A binder for this bacterial cupin type-2 domain-containing protein must recognize a surface of mixed character. Its strands and loops set aromatic rings and prolines, which invite nonpolar contact, beside carboxylates, which are costly to strip of water unless a polar partner takes its place. Here an antibody Fv is varied against that surface. All structures and binding effects are computational predictions, with no experimental measurement behind them.

Target sequence: MKTATEVVKLDHVISDLLPSCQTGSVEVQRDIPHHEHEPHTHPCDELLHVIRGSITFYIDGEPFTCFKGDRLSLKRNTPHSSKAGPNGCTYVIAVLKS

Starting Fv: VH: QVQLQQSGPGLVKPSGTLSLTCAVSGASSSSSYYDSWVRQSPGRGLEWIGGISYTGKTRYSPSLKSRVTMSVDQPKNQFSLHLTSVTAADTAVYYCARQHFTDVYWGQGTLVTVSS VL: DIQLTQSPSSLSVSVGDRVTITCRASQAIRVFLAWYQQKPGKAPKLLLYAAIHLQSGVPSRFSGSGSGTDFTLTISSLQPEDFATYYCQHTQGNRFFGGGTKVEIK

A model of the two together, with the target as the first chain:
């Protein structure tokens, strides 16, 4: 093997998404290519961070296409839907509990 | 396949109301979309008129905002444009478009002439 | 409001030429920009979304670059079917088009 795989430091991702004074949880979501999530809402604020692939969200009726490294804030009770791109999408969801 | 079919009168009298409807067929698995109206005066560029999302939220070009209304008829899978107080300057080809995430589908275009 | 300025307004070119069209936004718009092709009598056709990403079915000779305020559409080797008018469009909020660039045969 000629190269080592770069290791993503989970602590950095969590620290960026959940400040130390914020109660919450972190989830990892994987959507296969073209997977679609129907419109829905959540009762908590969420911060999303795309790890690989791409995904397009409708948020409050407006489309946003996100790629690796992009972040997206979802206010609680905001209608949203999504569709993963042709290579699927892996993203982290920080749920911010009050 | 998604298809957009435009309908509405091609001739409107000055000071009247331009009314167009876009019927969408062929793709009903997604409930998320953004619908737009765009026009093009003869020999000129594309002009965005406004848009309406699947949630009913509207956004209109500031230059037309006082005269434009858009609506969605979800049961019929149709969306409509109304432009009031038209003048010869509103003579153009009008296009409807629907965006499904990264895909955009266009109507065939309707020439609307404002003439007495 | 975000204004988009395209340049040039027209180009006279030959088959095989490399074509570059620019679009400048009056304020930073990140990558919220699309490129369209339009032929006479036809509806616009989406070429690129999110500034650089090729729409399915669009030939690989089309490419995009830029983020923020300065964007470029490039055709690496112009083909006969590429003679058309090209538009950039802001894809957030008020979705204004640029003024267009007509690419015509020399």
């Amino acid at each position: 093997m000629k190269t080592a795989t770069e290791v993503v430091k989970l602590d950095h991702v969590i620290s960026d998404l959940l400040p130390s004074c914020q109660t919450g949880s972190v989830e990892v979501q994987r959507d296969i290519p073209h997977h679609e999530h129907e419109p829905h809402t959540h009762p908590c604020d969420e911060l999303l961070h795309v790890i690989r692939g791409s995904i397009t969200f409708y948020i409050d009726g407006e489309p946003f296409t996100c790629f690796k490294g992009d972040r997206l804030s979802l206010k609680r009770n905001t209608p949203h839907s999504s569709k993963a791109g042709p290579n699927g999408c892996t993203y982290v969801i920080a749920v911010l509990k009050s | 396949q998604v298809q957009l079919q435009q309908s509405g009168p091609g001739l409107v009298k000055p000071s009247g109301t331009l009314s167009l409807t876009c019927a969408v067929s062929g793709a009903s698995s997604s409930s998320s979309y953004y619908d737009s109206w765009v026009r093009q005066s003869p020999g000129r560029g594309l002009e965005w008129i406004g848009g309406i999302s699947y949630t009913g939220k509207t956004r209109y070009s500031p230059s037309l905002k006082s005269r434009v209304t858009m609506s969605v008829d979800q049961p019929k899978n149709q969306f409509s444009l109304h432009l009031t107080s038209v003048t010869a300057a509103d003579t153009a080809v009008y296009y409807c478009a629907r965006q499904h995430f990264t895909d955009v589908y266009w109507g065939q275009g309707t020439l609307v002439t404002v003439s007495s | 409001d975000i204004q988009l300025t395209q340049s040039p307004s027209s180009l006279s070119v030959s088959v095989g030429d490399r074509v570059t069209i620019t679009c400048r936004a009056s304020q930073a718009i990140r990558v919220f920009l699309a490129w369209y092709q339009q032929k006479p009598g036809k509806a616009p056709k989406l070429l690129l979304y999110a500034a650089i990403h090729l729409q399915s079915g669009v030939p690989s000779r089309f490419s995009g670059s830029g983020s923020g305020t300065d964007f470029t559409l490039t055709i690496s080797s112009l083909q006969p079917e590429d003679f058309a008018t090209y538009y950039c469009q802001h894809t957030q909020g008020n979705r204004f088009f640029g003024g267009g660039t007509k690419v015509e045969i020399k």

Numbering runs sequentially along each chain. Antibody residues are marked VH or VL, and unmarked residues belong to the target. At the outset, VH Phe101 lies against Glu36, Thr56, Tyr58, Ser82 and Lys83, while VL covers Pro63, Phe64 and Phe67. The parent sequence is the best design at each stage, and it stays in place unless a trial is said to replace it.

## Trial 1: VH 31, 33 and 55

Binding with VH p.Ser31Thr/p.Tyr33Gln/p.Thr55Met is predicted to worsen greatly. In the parent, VH Ser31 hydrogen-bonds to Glu38, VH Tyr33 grazes Tyr58, and VH Thr55 brushes Asp60 and Gly61. The variant cannot be placed reliably, so the harm cannot be traced to any one change.

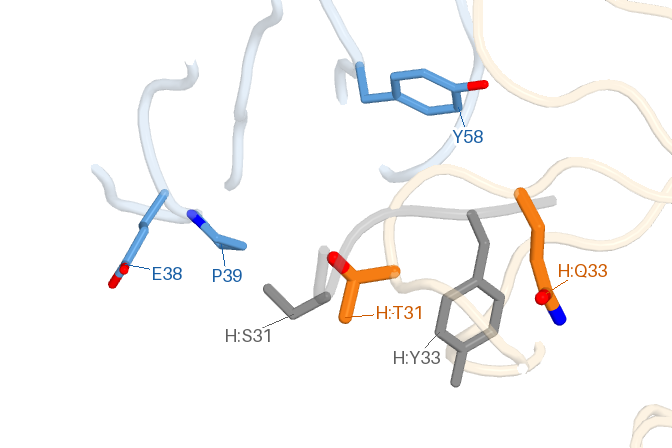
VH p.Ser31Thr/p.Tyr33Gln near Glu38, Pro39 and Tyr58, with old side chains gray, new ones orange and target residues blue. Here and below, any dashes link polar atoms that lie close in one sampled model; only those that persist from model to model count as bonds in the text.

## Trial 2: VL 92

The VL p.Gln92Arg variant's predicted affinity stays about level with the parent's. In CDR-L3, arginine keeps the glutamine's contact with Phe64 and adds a salt bridge to Glu62 and a hydrogen bond to the Pro63 backbone. The cost of desolvating and ordering it may cancel these gains.

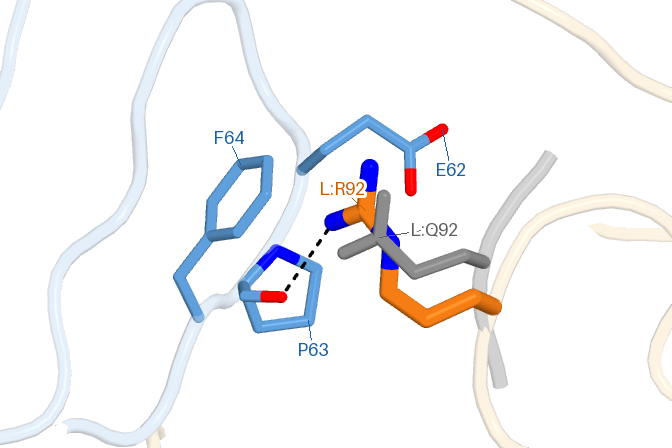
VL p.Gln92Arg beside Glu62, Pro63 and Phe64.

## Trial 3: VH 29, 30 and 33

With VH p.Ser29Gly/p.Ser30Phe/p.Tyr33Val, affinity is expected to stay much the same. These CDR-H1 changes remove a faint contact from VH 29 to Glu38 and a hydrogen bond from VH 30 to Glu36, while VH Val33 still grazes Tyr58. VH Ser31 gains Pro39, but the VH Lys57 salt bridge to Asp60 and the VL Phe32 contact with Phe64 disappear. None of the lost contacts seems essential.

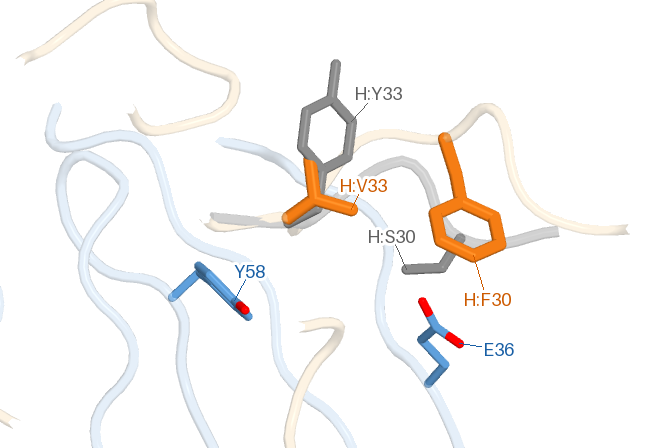
VH p.Ser30Phe/p.Tyr33Val with Glu36 and Tyr58.

## Trial 4: VH 32 and 101, VL 50

Modelled binding with VH p.Ser32Ile/p.Phe101His and VL p.Ala50Leu deteriorates sharply, and no dependable complex emerges. VH Ser32 normally touches Tyr58 and hydrogen-bonds to Ser81, which isoleucine's side chain cannot do. Histidine makes the broadly engaged CDR-H3 ring smaller and more polar, and leucine adds bulk where VL Ala50 meets Phe67. Any of these could be responsible.

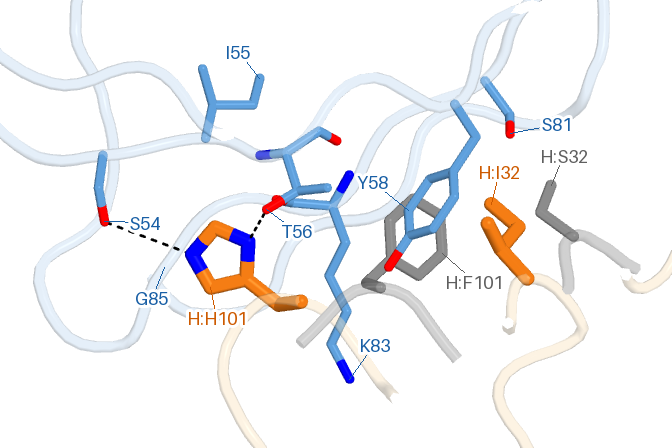
VH p.Ser32Ile/p.Phe101His among Thr56, Tyr58, Ser81 and Lys83.

## Trial 5: VL 91

The VL p.Thr91Val variant probably matches the parent in computed affinity. Swapping a hydroxyl for a methyl preserves the shape, and neither residue has a lasting contact with the target. The nearby salt bridge from VL Arg95 to Glu62 is lost without evident cost.

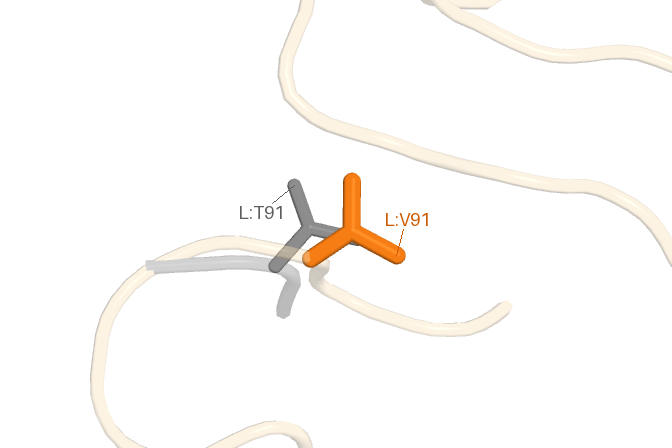
VL p.Thr91Val, with no target residue near enough to be drawn.

## Trial 6: VH 32, 33 and 101

With VH p.Ser32Trp/p.Tyr33Leu/p.Phe101Ile, predicted affinity falls steeply. A bulky indole replaces the serine that bonds to Ser81, and aliphatic chains replace both the ring grazing Tyr58 and the ring lying between Glu36 and Lys83. The binding geometry becomes uncertain. As in trial 4, VH 32 and 101 change together, so their effects cannot be separated.

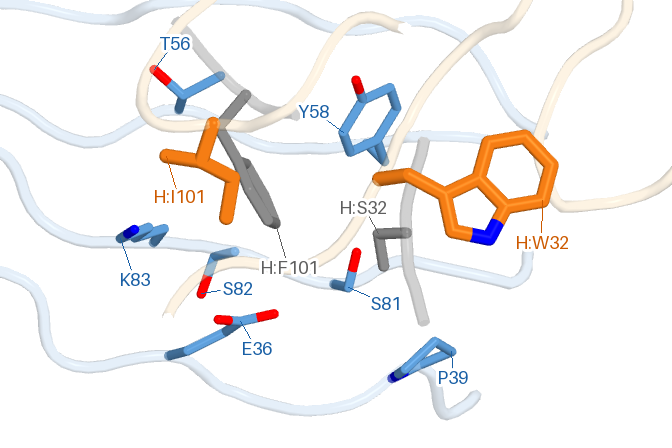
VH p.Ser32Trp/p.Phe101Ile laid onto the parent's pose, near Pro39, Tyr58, Ser81 and Lys83.

## Trial 7: VL 53

Binding with VL p.His53Phe is predicted to improve greatly. In CDR-L2, histidine meets only Phe67, whereas phenylalanine rests against Ser54, Phe67 and Pro86. A less polar side chain plausibly suits this patch, since it covers the aromatic and proline rings without burying imidazole nitrogens.

The Fv also shifts. VH Ser32 trades Tyr58 for Pro39, VH Tyr34 gains Gly61, and VH Ser53 gains Asp60, while VH Ser30 and VH Ser31 lose their hydrogen bonds to Glu36 and Glu38. The benefit may therefore extend beyond local packing. This variant becomes the parent sequence.

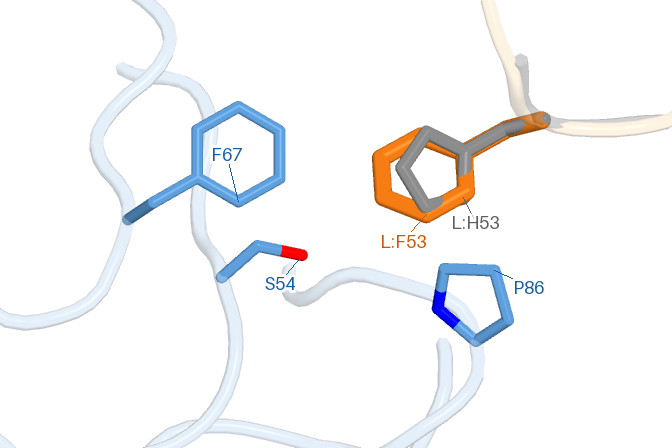
VL p.His53Phe against Ser54, Phe67 and Pro86, with the earlier binder laid onto the variant's pose.

## Trial 8: VH 31 and 99, VL 92

The variant with VH p.Ser31Thr/p.Gln99Leu and VL p.Gln92Tyr sinks below the parent in predicted affinity. VH 31 remains peripheral, and VH 99 loses its light touch on Tyr58. VL Tyr92 lies against Glu62 and Phe64 but gives up the glutamine's hydrogen bond to the Pro63 backbone. Thr65 also exchanges VL Phe32 for VL Ala50. The lost bond may matter, though no change is isolated.

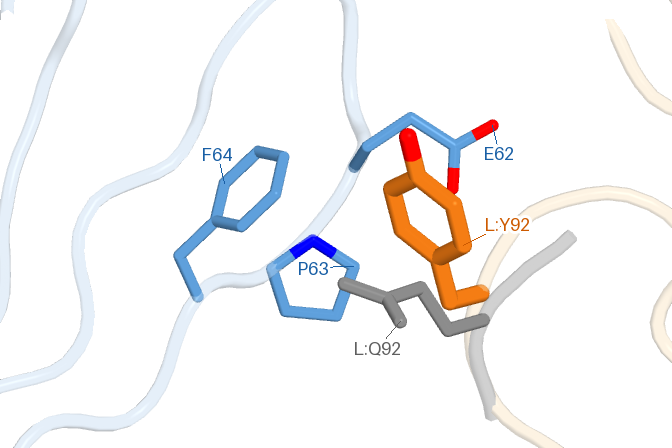
VL p.Gln92Tyr beside Glu62, Pro63 and Phe64.

## Trial 9: VH 32

With VH p.Ser32Asp, affinity is expected to decrease. Aspartate keeps serine's contact with Pro39 and its hydrogen bond to Ser81, so the contacts do not explain the loss. Confining a charge near an acidic stretch of the target may be costly. A preference for a small, neutral residue would also fit trials 4 and 6.

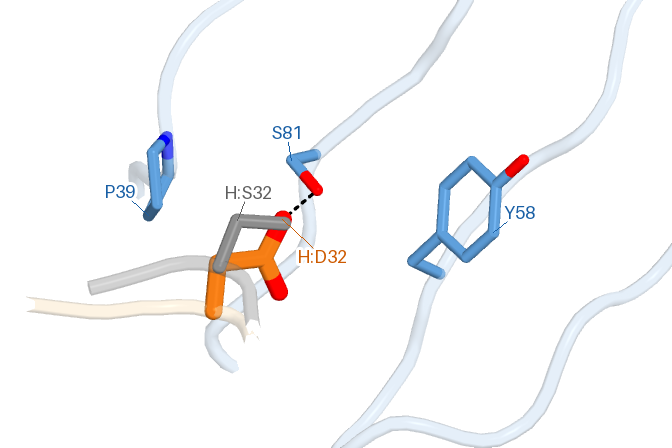
VH p.Ser32Asp with Pro39, Tyr58 and Ser81.

## Trial 10: VH 53, VL 32 and 50

Computed binding with VH p.Ser53His and VL p.Phe32Trp/p.Ala50Tyr worsens markedly. Each change enlarges a residue already near the target: VH Ser53 at Asp60, VL Phe32 along Pro63, Phe64 and Thr65, and VL Ala50 at the edge of Thr65. Crowding is plausible, but the variant has no trustworthy bound arrangement in which to check it.

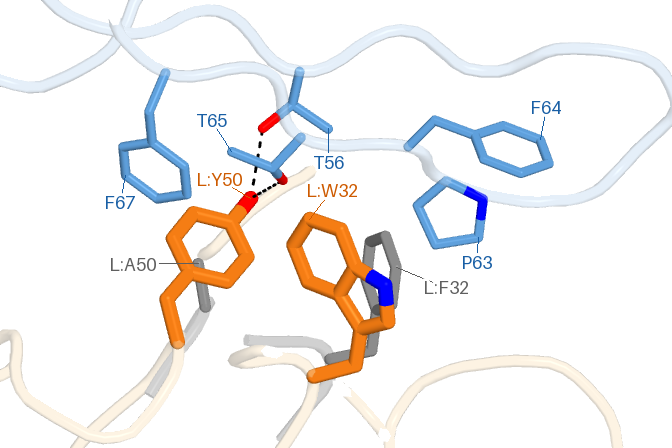
VL p.Phe32Trp/p.Ala50Tyr near Pro63, Phe64, Thr65 and Phe67.

## Trial 11: VL 91

The VL p.Thr91Val variant, now built on the parent with VL Phe53, again stays about level in predicted affinity. Threonine and valine both only skim Glu62 and Pro63, suggesting that the hydroxyl contributes little in either pose.

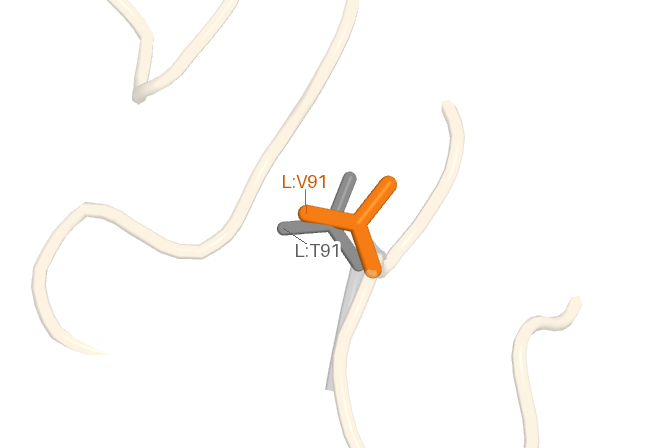
VL p.Thr91Val, with the target too distant to be drawn.

## Trial 12: VH 30 and 55, VL 53

With VH p.Ser30His/p.Thr55His and VL p.Phe53Leu, modelled affinity hardly moves. Neither histidine engages the target steadily, and the VH Thr55 hydrogen bond to Asp60 goes. VL Leu53 loses Ser54 but still covers Phe67 and Pro86, suggesting that nonpolar bulk matters more than aromaticity. Other contacts rearrange and may compensate: VH Thr102 gains a backbone hydrogen bond with Tyr58, and VL Ala50 meets Thr65 and Phe67.

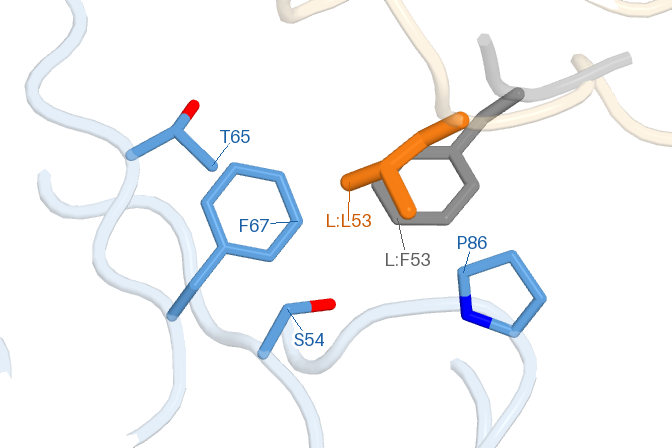
VL p.Phe53Leu with Ser54, Thr65, Phe67 and Pro86.

## Trial 13: VL 93

Binding with VL p.Gly93Asn is predicted to hold. This CDR-L3 position hydrogen-bonds to Glu62 through its backbone before and after the change, and the added amide finds no new partner on the target.

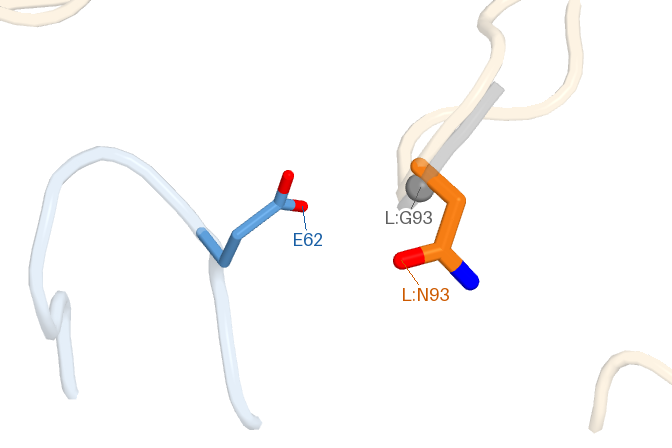
VL p.Gly93Asn beside Glu62.

## Trial 14: VH 30, VL 32 and 93

The variant with VH p.Ser30Phe and VL p.Phe32Glu/p.Gly93Asn rises above the parent in predicted affinity. In CDR-L1, VL Glu32 keeps the contact with Pro63, gives up Phe64, and hydrogen-bonds to both the backbone and side chain of Thr65, which phenylalanine's ring cannot do. VH Phe30 has no stable target contact, and VL Asn93 retains the backbone bond to Glu62. Elsewhere, VH Ser31 regains its bond to Glu38 and settles against Pro39, while VL Ala50 meets Thr65.

The glutamate is an attractive explanation, but it is never tested alone. All these changes pass into the new parent sequence.

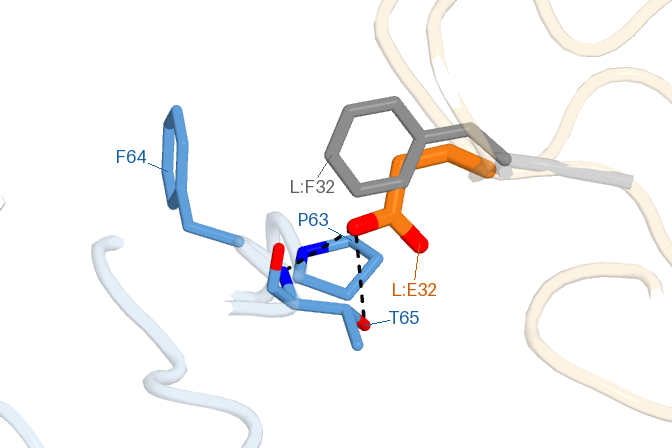
VL p.Phe32Glu with Pro63, Phe64 and Thr65.

## Trial 15: VH 31 and 53, VL 32

With VH p.Ser31Glu/p.Ser53Leu and VL p.Glu32Asn, affinity is expected to remain about the same. VH Glu31 replaces a hydrogen bond to Glu38 with a close approach of like charges, and VL Asn32 loses the bonds to Thr65. VH Leu53 extends from Asp60 to Gly61 and VH Phe101 gains Glu38, though other VH contacts with Pro39, Asp60 and Gly61 lapse. New packing may offset the losses, but the result cautions against crediting VL Glu32 alone for trial 14.

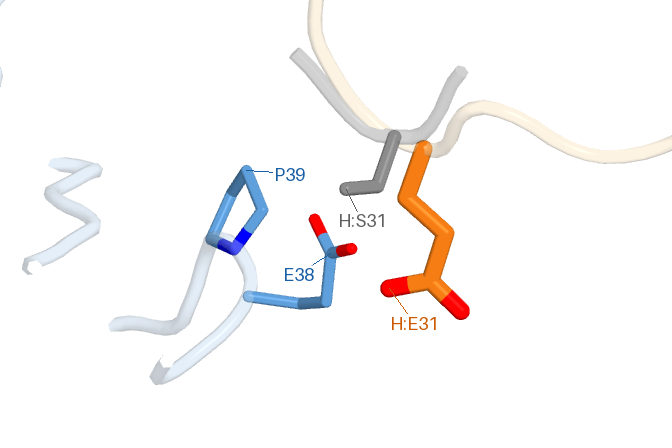
VH p.Ser31Glu beside Glu38 and Pro39.

## Trial 16: VH 34 and 99, VL 93

Binding with VH p.Tyr34Ile/p.Gln99Asp and VL p.Asn93Ala is predicted to weaken severely, leaving the complex poorly defined. VH 34 loses the ring that lies on Gly61, and VH 99, which grazes Tyr58, acquires a negative charge near an acidic loop. Alanine could in principle keep the VL 93 backbone bond to Glu62, so the VH changes are the likelier, though unproven, causes.

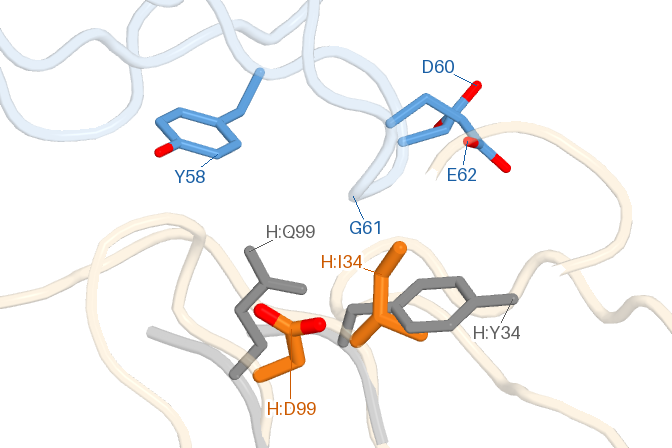
VH p.Tyr34Ile/p.Gln99Asp laid onto the parent's pose, near Tyr58, Asp60, Gly61 and Glu62.

## Trial 17: VL 49

The VL p.Tyr49Phe variant's computed affinity is roughly that of the parent. This framework tyrosine makes only glancing contact with His34 and Pro86. Removing its hydroxyl ends that contact, which appears dispensable.

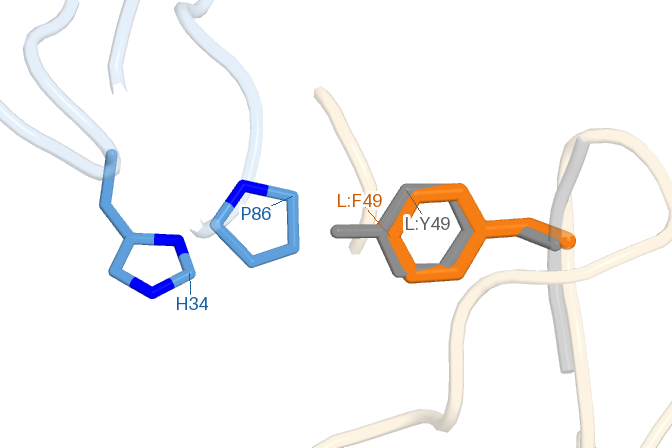
VL p.Tyr49Phe near His34 and Pro86.

## Trial 18: VL 53

With VL p.Phe53Tyr, predicted affinity is essentially unchanged. The ring still covers Ser54, Phe67 and Pro86, and its hydroxyl bonds to Ser54, while VL Gln92 loses its packing against Pro63. The new bond may merely replace one with water, leaving nonpolar coverage as the main contribution.

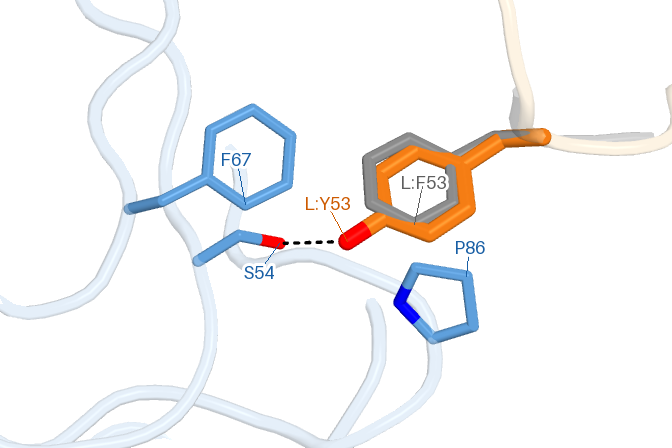
VL p.Phe53Tyr against Ser54, Phe67 and Pro86.

## What the predictions favor

The best design is that of trial 14, carrying VH p.Ser30Phe and VL p.Phe32Glu/p.His53Phe/p.Gly93Asn. It is predicted to bind far better than the starting Fv, with a confidently modelled interface.

Final Fv: VH: QVQLQQSGPGLVKPSGTLSLTCAVSGASSFSSYYDSWVRQSPGRGLEWIGGISYTGKTRYSPSLKSRVTMSVDQPKNQFSLHLTSVTAADTAVYYCARQHFTDVYWGQGTLVTVSS VL: DIQLTQSPSSLSVSVGDRVTITCRASQAIRVELAWYQQKPGKAPKLLLYAAIFLQSGVPSRFSGSGSGTDFTLTISSLQPEDFATYYCQHTQNNRFFGGGTKVEIK

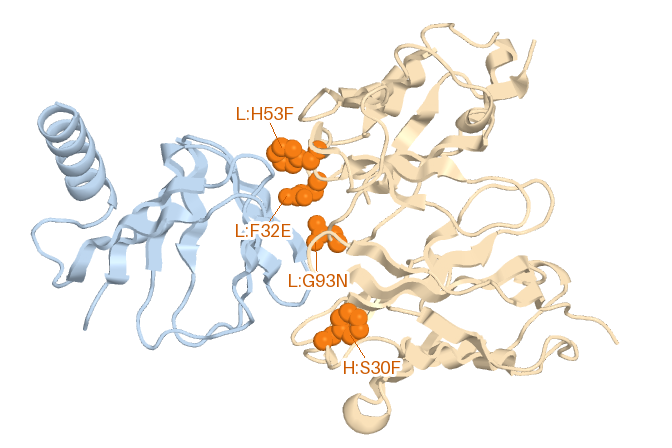
The final complex, with the target pale blue, the Fv pale orange and side chains that differ from the start as orange spheres.

The clearest predicted preference is for a substantial, largely nonpolar side chain at VL 53, over Phe67 and Pro86. Phenylalanine and tyrosine serve about equally, and leucine is tolerated alongside other changes. VL Val31 and VL Ile52 extend the cover of Phe67. On the heavy chain, the predictions favor keeping the ring of VH Phe101 against Glu36, Tyr58 and Ser81 to Lys83, although it is never varied alone, and a small, neutral residue at VH 32 beside Pro39.

The stretch from Gly61 to Thr65 takes polar partners. VL Glu32 and VL Arg30 bond to Thr65, VL Gln92 to the Pro63 backbone, and the VL 93 backbone to Glu62. VL Arg95 and VL Arg30 form salt bridges with Glu62 and Asp70, respectively. Yet extra polar bonds at VL 92 or VL 53 bring no predicted gain, and VH 30, VL 49 and VL 91 tolerate the changes tried.

The predictions argue against histidine at VL 53 and aspartate at VH 32. More tentatively, since the evidence comes from combined changes, they discourage bulk at VH 32 and VL 50, loss of the rings at VH 34 and 101, and replacement of VH Gln99.